Student: The target is a winged helix-turn-helix domain-containing protein from Bacteria, and the sequence may be just one domain of it. Such domains are best known for binding DNA. The binder is a nanobody of 124 residues, and both chains are numbered straight through from their first residue.
Target: MSIPKHDQIRVPALSLLADRGQLKLREFEQPLAKYFGLSDSEVQEEYDSGNGKIFYDRISWALSYMNMAGLLNKPKWGVYEINELGKERLKAPEVLNQFIAAQFTEQQVTWFNKPDSPVKRK
Starting binder: QVQLVESGGGLVQAGGSLRLSCAASRRISSYIAIAWFRQAPGKEREFVAKILWRSGDTTYGDSVKGRFTISRDKGKNTVYLQMDSLKPEDTAVYYCAAFLTFRSDVRPEDVAYWGQGTQVTVSS

This is the structural model for those sequences.
Amino acid sequence: MSIPKHDQIRVPALSLLADRGQLKLREFEQPLAKYFGLSDSEVQEEYDSGNGKIFYDRISWALSYMNMAGLLNKPKWGVYEINELGKERLKAPEVLNQFIAAQFTEQQVTWFNKPDSPVKRK
Amino acid sequence: QVQLVESGGGLVQAGGSLRLSCAASRRISSYIAIAWFRQAPGKEREFVAKILWRSGDTTYGDSVKGRFTISRDKGKNTVYLQMDSLKPEDTAVYYCAAFLTFRSDVRPEDVAYWGQGTQVTVSS
């Protein structure tokens, strides 16, 4: 089985937070690896560059996108929890990725149009 | 919203077999697990079996362990319940259910979506 991409990890990761409350990034790895049926070698597989584990990195990106889309809180550094919007969106899991894409694009546009935003390439 | 449609119920003699199917209108891969529950007249819904969609890991209720087998066909977006060695006590409406939780102690209250049910009647 191939290692899932970050957009395939989002619903399971969000569901895990809804079940358990607060989790650190590293606490997602084993429950999600079991859910996806990953072997130990797939969990430990690194990028060719040696820049970390592929599955762990993809979990991190899944959480990052959900956080930027407003679905998560970070009550402490490195700790994640689902918020009320996240719980609502989890009720329609088949369109979660579409929702995230829409919110991320809107947030990017708002950010780039702020008066003291960093200079952007256009 | 997903719609779950059960089929394969009917009347069968004790010791016989039936195979139930649960077809989904949306990709089941968007959910965490699919389960079967059953409800006999005058009783509460009882957990029968659960399958985690991605891993295929299964869990069974004590009353059906060894006799029932839950399985999935990813290509057909369908979950099955093979029921062997049927007993009159297995007579019930069988419901397919979708979950968005990893909890092993799944209760009817944890179900995200229910099917409409299919009747199984086991005669003596």
Where on the target does the binder sit?

Tutor: On a patch built mostly from helices. The target offers V11, P12, S15, L16 and D19 from one stretch, L32, K34, Y35 and F36 from another, and L90 and K91 near a loop that runs through A92, P93, E94 and V95. So there is a greasy centre, an exposed aromatic ring at Y35, and acidic residues at D19 and E94.

Student: And how does the starting binder meet it?

Tutor: With all three CDRs. In CDR1, S30 and Y31 lie against P93 and E94, while I32 reaches P12, S15 and Y35. In CDR2, L52, R54 and S55 gather around Y35. In CDR3, F102 sits among P12, S15, L16 and Y35, and L100 covers L90 and P93. One caution covers everything below: the structures and the effects alike are computed by a structure prediction model, and no experiment has confirmed any of them.

Student: Start with CDR3, then. The first mutant carries three swaps, L100→V, R103→K and A112→N. Is binding to the target preserved?

Tutor: Preserved and, by prediction, greatly improved. V100 still covers the target's L90 and P93, and its backbone now hydrogen-bonds to S15. K103 rests against D19, which R103 only grazes. N112 hydrogen-bonds through its side chain to the backbone of K91, where A112 has no steady contact; Y113 gives up its own bond to that backbone. A plausible reason is that asparagine brings a polar group that alanine lacks, but the three swaps arrive together, so none can claim the gain.

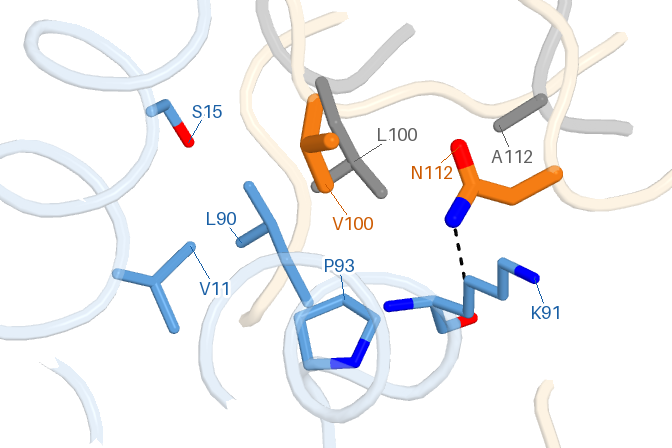
L100→V and A112→N in the binder, with target residues V11, S15, L90, K91 and P93; old side chains are gray, new ones orange and the target's blue. Here and below, any dashes link polar atoms that lie close in one sampled model; the text counts only contacts that most of the models share.

Student: So V100, K103 and N112 are now in the parent. The next mutant pairs L52→V in CDR2 with F102→Y in CDR3. Does it bind any differently from the parent?

Tutor: Yes, far more weakly, according to the prediction. In the parent, L52 lies on the target's Y35, and F102 fills the space between P12, S15, L16 and Y35 while its backbone hydrogen-bonds to D19. For the mutant, the model settles on no reliable placement, so there are no new contacts to read. Valine is shorter than leucine and may cover Y35 less well, but the pair can't be separated here.

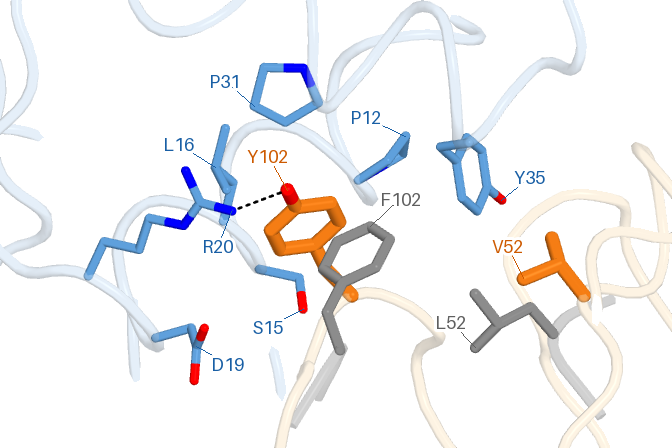
L52→V and F102→Y in the binder, with target residues P12, S15, L16, D19, R20, P31 and Y35.

Student: The parent stays as it was. Now a subtle one in CDR1, I32→L. Enhancing, neutral or detrimental?

Tutor: Detrimental, as predicted. I32 touches the target's P12, S15 and Y35, and its backbone hydrogen-bonds to Y35. L32 keeps no steady contact, and the whole pose shifts: Y31 moves onto V11 and V100 onto S15, while Q1, R27 and S30 all lose E94. The two side chains are equally greasy and equal in size, so the likely issue is shape, since isoleucine branches closer to the backbone.

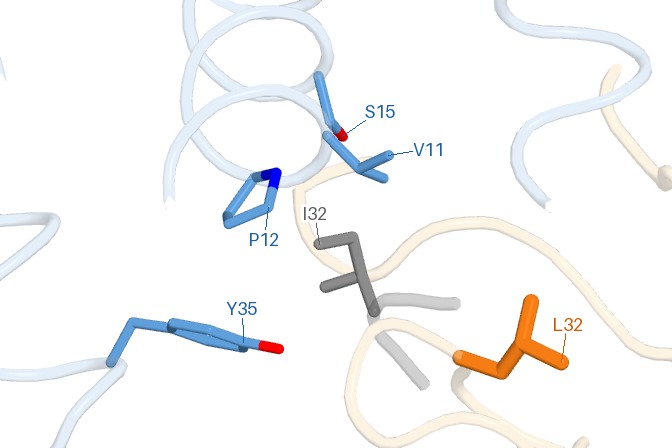
I32→L in the binder, with target residues V11, P12, S15 and Y35.

Student: Then I32 remains. What does the double swap Y31→L with I32→V, again in CDR1, do to the interaction with the target?

Tutor: It loosens it severely in the prediction. The parent's Y31 touches P93 and E94, hydrogen-bonds to E94 through its side chain, and bonds to Y35 through its backbone. I32 makes the contacts we just went through. The model finds no dependable pose for the mutant. Leucine has no hydroxyl with which to replace the E94 bond, which may be part of the cost, though the share due to each swap is unknown.

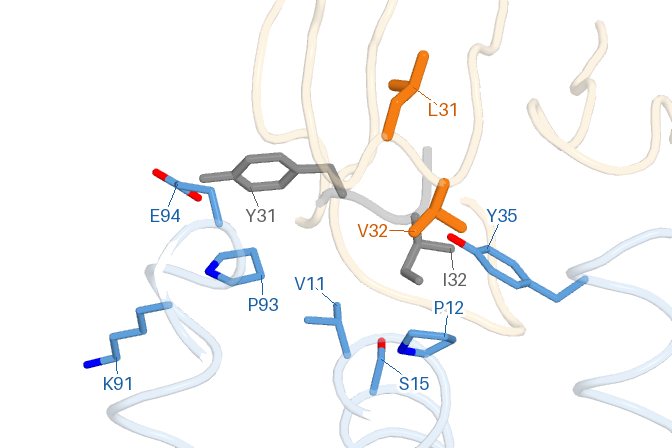
Y31→L and I32→V in the binder, with target residues V11, P12, S15, Y35, K91, P93 and E94.

Student: Both go back, then. Near the end of CDR3, Y113→K replaces an aromatic ring with a charged chain. Is binding preserved?

Tutor: Preserved and improved, the model predicts. The contacts don't explain why. Y113 only brushes the target's K91, A92 and E94, and K113 has no steady contact at all. Elsewhere Q1, R27 and Y31 even lose contacts with E94. The safest reading is that the tyrosine contributes little here and is not needed.

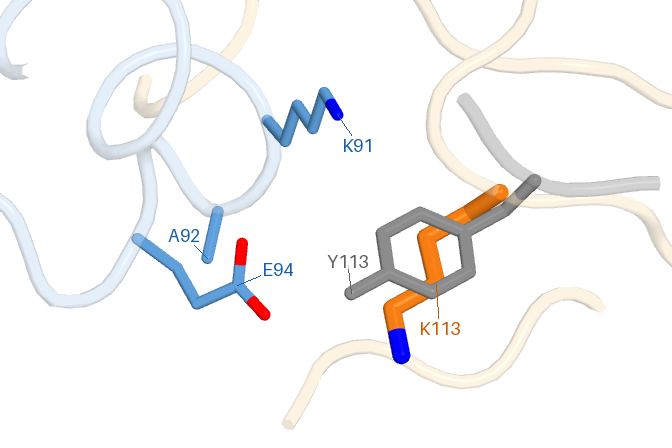
Y113→K in the binder, with target residues K91, A92 and E94.

Student: K113 joins the parent. Back in CDR1, S30→T comes together with Y31→S. Does this mutant bind differently from the parent?

Tutor: Yes, much more weakly by prediction. S30 rests on the target's E94. Y31 lies on P93, hydrogen-bonds to E94 with its side chain and holds Y35 with its backbone. The mutant has no pose worth trusting. Serine is far smaller than tyrosine and has no ring to lay on P93, a likely source of trouble, but S30→T changes at the same time and may share the blame.

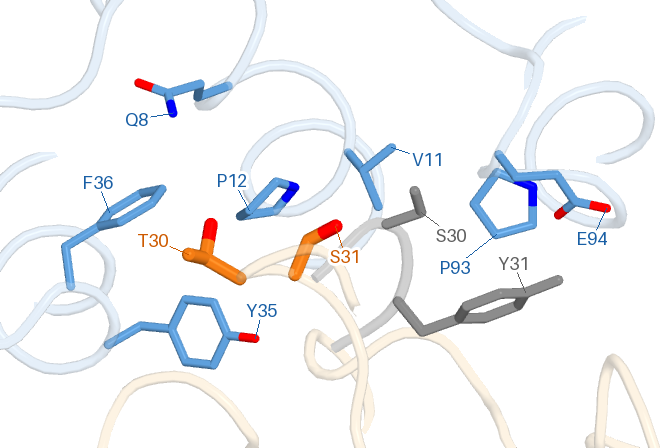
S30→T and Y31→S in the binder, laid onto the parent's pose, with target residues Q8, V11, P12, Y35, F36, P93 and E94.

Student: Here position 30 is tested alone, with S30→G. How would you classify its effect on affinity?

Tutor: Detrimental in the model's view. The parent's S30 sits against the target's E94; G30 makes only fleeting contact with V11, P93 and E94. Y31 picks up a contact with E94, which doesn't make up the difference. Glycine has no side chain, so the simplest inference is that even serine's small polar group is useful beside this acidic residue.

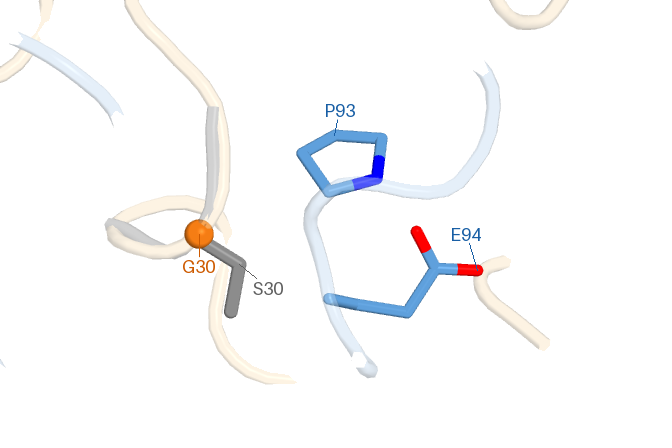
S30→G in the binder, with target residues P93 and E94.

Student: So S30 is kept. In the middle of CDR3, what does F102→L do to the interaction?

Tutor: It loosens it, according to the prediction. F102 touches the target's P12, S15, L16 and Y35. L102 holds on to L16 and Y35, and its backbone still bonds to D19, but P12 and S15 are lost, and I32 also lets go of S15. Leucine is greasy yet smaller and not aromatic, so it probably leaves part of this space unfilled.

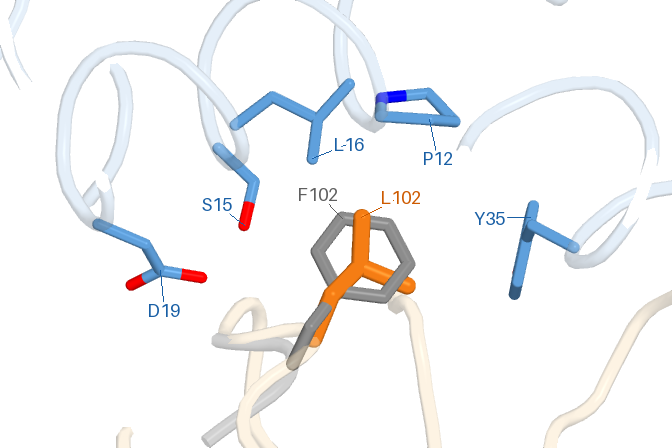
F102→L in the binder, with target residues P12, S15, L16, D19 and Y35.

Student: F102 stays for now. I32→E puts a negative charge into CDR1. Is binding preserved?

Tutor: No, it's predicted to be sharply reduced. In the current parent, I32 touches the target's V11, P12, S15 and Y35, and its backbone bonds to Y35. With E32, no convincing pose emerges. A charged side chain is poorly suited to a spot lined by valine and proline, which is the likely reason.

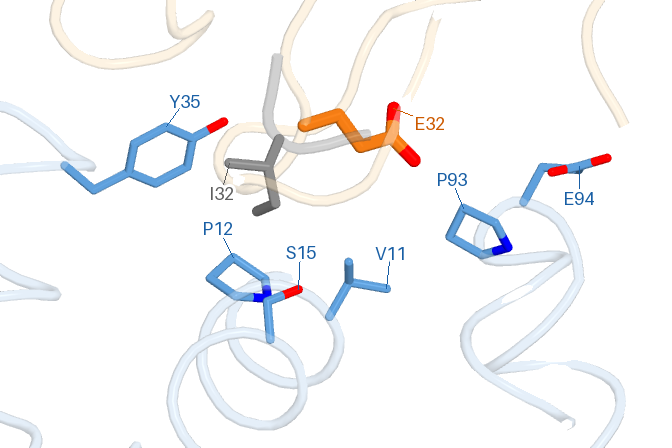
I32→E in the binder, laid onto the parent's pose, with target residues V11, P12, S15, Y35, P93 and E94.

Student: What if position 32 stays uncharged, with I32→P? Is the mutant any different from the parent?

Tutor: Yes, it's expected to bind more weakly. P32 still touches the target's V11 and Y35, but contact with P12 and S15 disappears, as does the backbone bond to Y35. Proline is a compact ring and can't spread as isoleucine does, so it probably covers less of the patch.

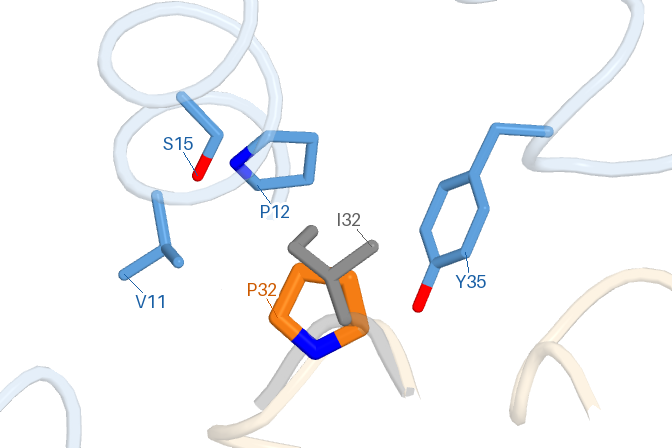
I32→P in the binder, with target residues V11, P12, S15 and Y35.

Student: Isoleucine again, then. Now I32→M is combined with F102→Y. Enhancing, neutral or detrimental?

Tutor: Strongly detrimental, by prediction. Both residues being replaced sit on the target's P12, S15 and Y35, with I32 also reaching V11 and F102 reaching L16. The model offers no trustworthy pose for the pair. Methionine is greasy but long and flexible, and may not fill isoleucine's place. This mutant alone can't say which swap does the harm.

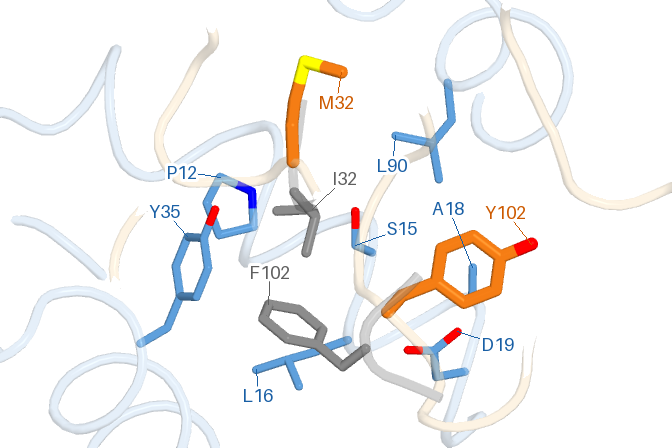
I32→M and F102→Y in the binder, laid onto the parent's pose, with target residues P12, S15, L16, A18, D19, Y35 and L90.

Student: Neither is kept. Over in CDR2, what does R54→V do to the interaction?

Tutor: It loosens it in the model. V54 still touches the same two target residues as R54, the aromatics Y35 and F36. The losses show up nearby: I32 drops S15 and its backbone bond to Y35, and L52 comes away from Y35. Valine is shorter and uncharged, so it likely makes a poorer cover for these rings than arginine's long chain.

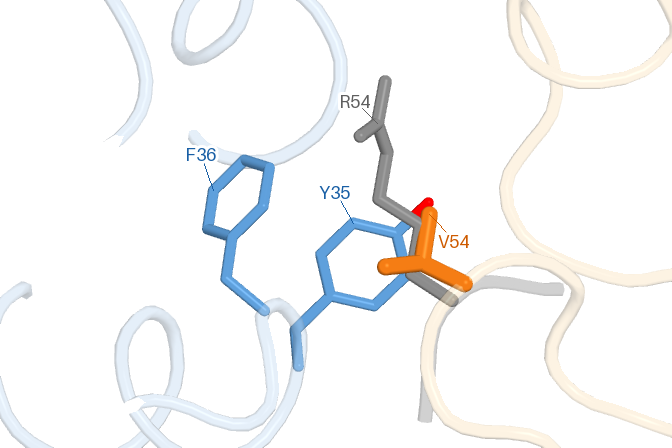
R54→V in the binder, with target residues Y35 and F36.

Student: R54 remains. Returning to CDR3, V100→M lengthens a greasy side chain. Is binding preserved?

Tutor: Yes, essentially preserved in the prediction. M100 still covers the target's L90 and P93, though the backbone bond to S15 goes and I32 loses V11. In return, V2 gains a backbone bond to E94 and S30 touches P93. These changes may roughly cancel. Either greasy side chain seems to serve over L90 and P93.

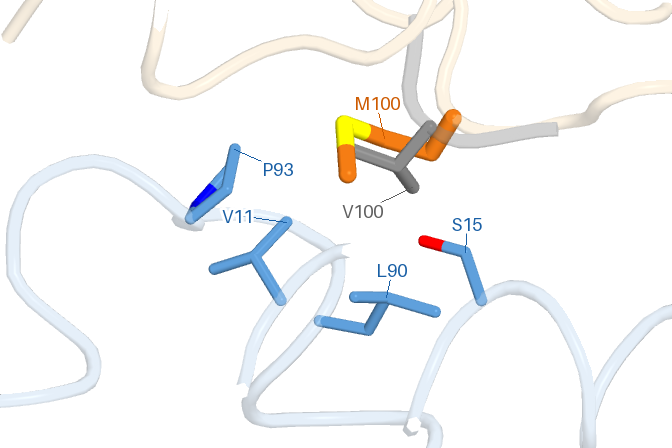
V100→M in the binder, with target residues V11, S15, L90 and P93.

Student: With no gain, V100 stays. Now F102→Y is tried by itself. Does it bind differently from the parent?

Tutor: Yes, more strongly, the model predicts. Y102 keeps every contact of F102, with the target's P12, S15, L16 and Y35 and the backbone bond to D19. Its side chain adds a hydrogen bond to the backbone of P12. The natural inference is that the ring still fills the space while the hydroxyl finds a polar partner. It also recasts the previous pair: in this same parent F102→Y helps alone, so the loss there points to I32→M.

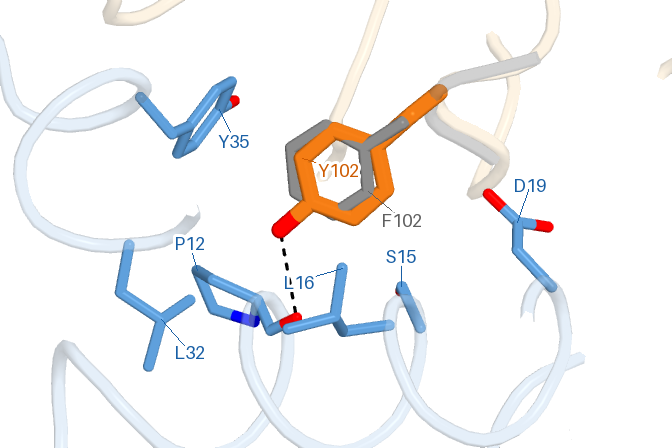
F102→Y in the binder, with target residues P12, S15, L16, D19, L32 and Y35.

Student: Y102 enters the parent. If an aromatic works there, what about N112→Y, further along CDR3? Enhancing, neutral or detrimental?

Tutor: Detrimental, and by a wide margin in the prediction. N112 hydrogen-bonds through its side chain to the backbone of the target's K91. For Y112, no pose can be relied on. Tyrosine is also polar, so size is the likelier problem: a large ring may not fit where a small side chain does.

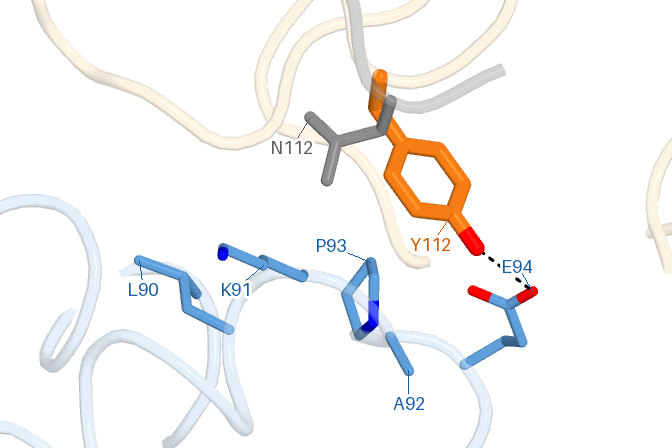
N112→Y in the binder, with target residues L90, K91, A92, P93 and E94.

Student: N112 is retained. The next mutant joins F99→V with K113→R, both in CDR3. What happens to the interaction?

Tutor: It tightens, as the model sees it. Yet none of the four side chains, old or new, has a steady contact with the target, so the contacts give no reason. K113→R keeps the positive charge, and F99→V trades a large greasy group for a smaller one. Which of them matters is open.

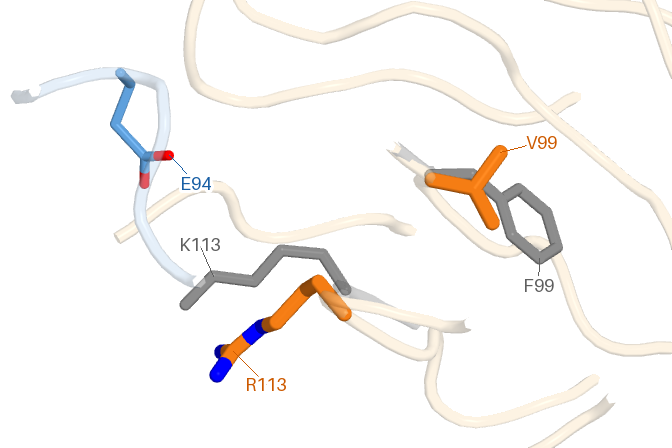
F99→V and K113→R in the binder, with target residue E94.

Student: Both are carried forward. In CDR2, S55→I swaps a small polar residue for a bulky greasy one. Is binding preserved?

Tutor: No, it's predicted to be greatly reduced. S55 touches the target's Y35 and shares a backbone-to-backbone hydrogen bond with it. I55 still touches Y35 but loses that bond. I32 also loses V11 and its own backbone bond to Y35, and L52 no longer reaches Y35. Isoleucine's bulk probably pushes the two backbones out of reach of each other.

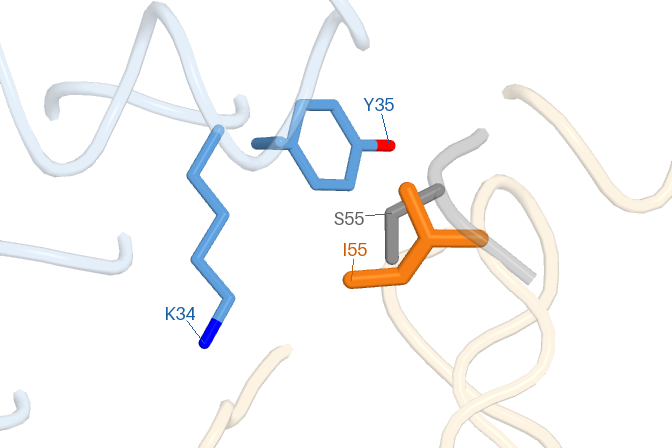
S55→I in the binder, with target residues K34 and Y35.

Student: So S55 stays, and which design is best overall?

Tutor: The parent that carries V99 and R113, along with V100, Y102, K103 and N112. All six differences from the start lie in CDR3, and it is predicted to bind far more strongly than the starting binder.
Best design: QVQLVESGGGLVQAGGSLRLSCAASRRISSYIAIAWFRQAPGKEREFVAKILWRSGDTTYGDSVKGRFTISRDKGKNTVYLQMDSLKPEDTAVYYCAAVVTYKSDVRPEDVNRWGQGTQVTVSS

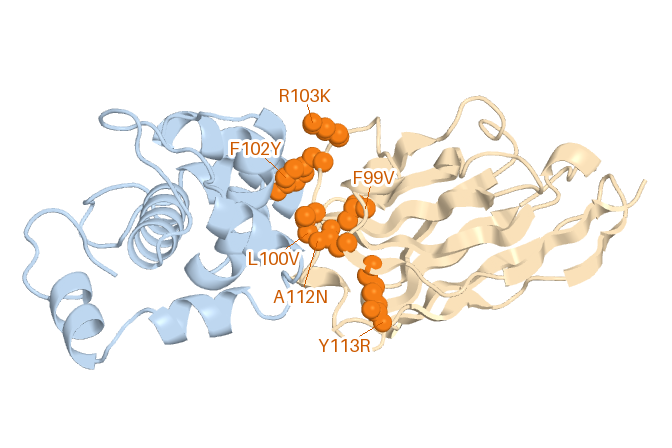
The whole complex of the best design, target pale blue and binder pale orange, with the side chains that differ from the start as orange spheres.

Student: What does this target want from a binder, then?

Tutor: The predictions favor a shape-matched greasy core with polar contacts around it. At position 32, keep isoleucine: leucine, proline and glutamate each weaken binding alone, and valine and methionine do no better in pairs. At 102, use an aromatic ring, preferably tyrosine, whose hydroxyl can reach the backbone of P12; leucine is too small. At 100, valine or methionine covers L90 and P93 about equally well.

Around Y35, keep S55 small and R54 long and charged. L52 looks worth keeping, but its only swap comes paired with F102→Y. Beside P93 and E94, serine at 30 beats glycine, and tyrosine at 31 seems valuable, though it is never tested alone. At 112, a small polar asparagine suits the backbone of K91, and a bulky ring should be avoided. Lysine at 103 fits beside acidic D19, but its own share of the gain is unproven. Position 113 favors a positive charge over tyrosine, for reasons the contacts don't show, and the value of V99 remains uncertain.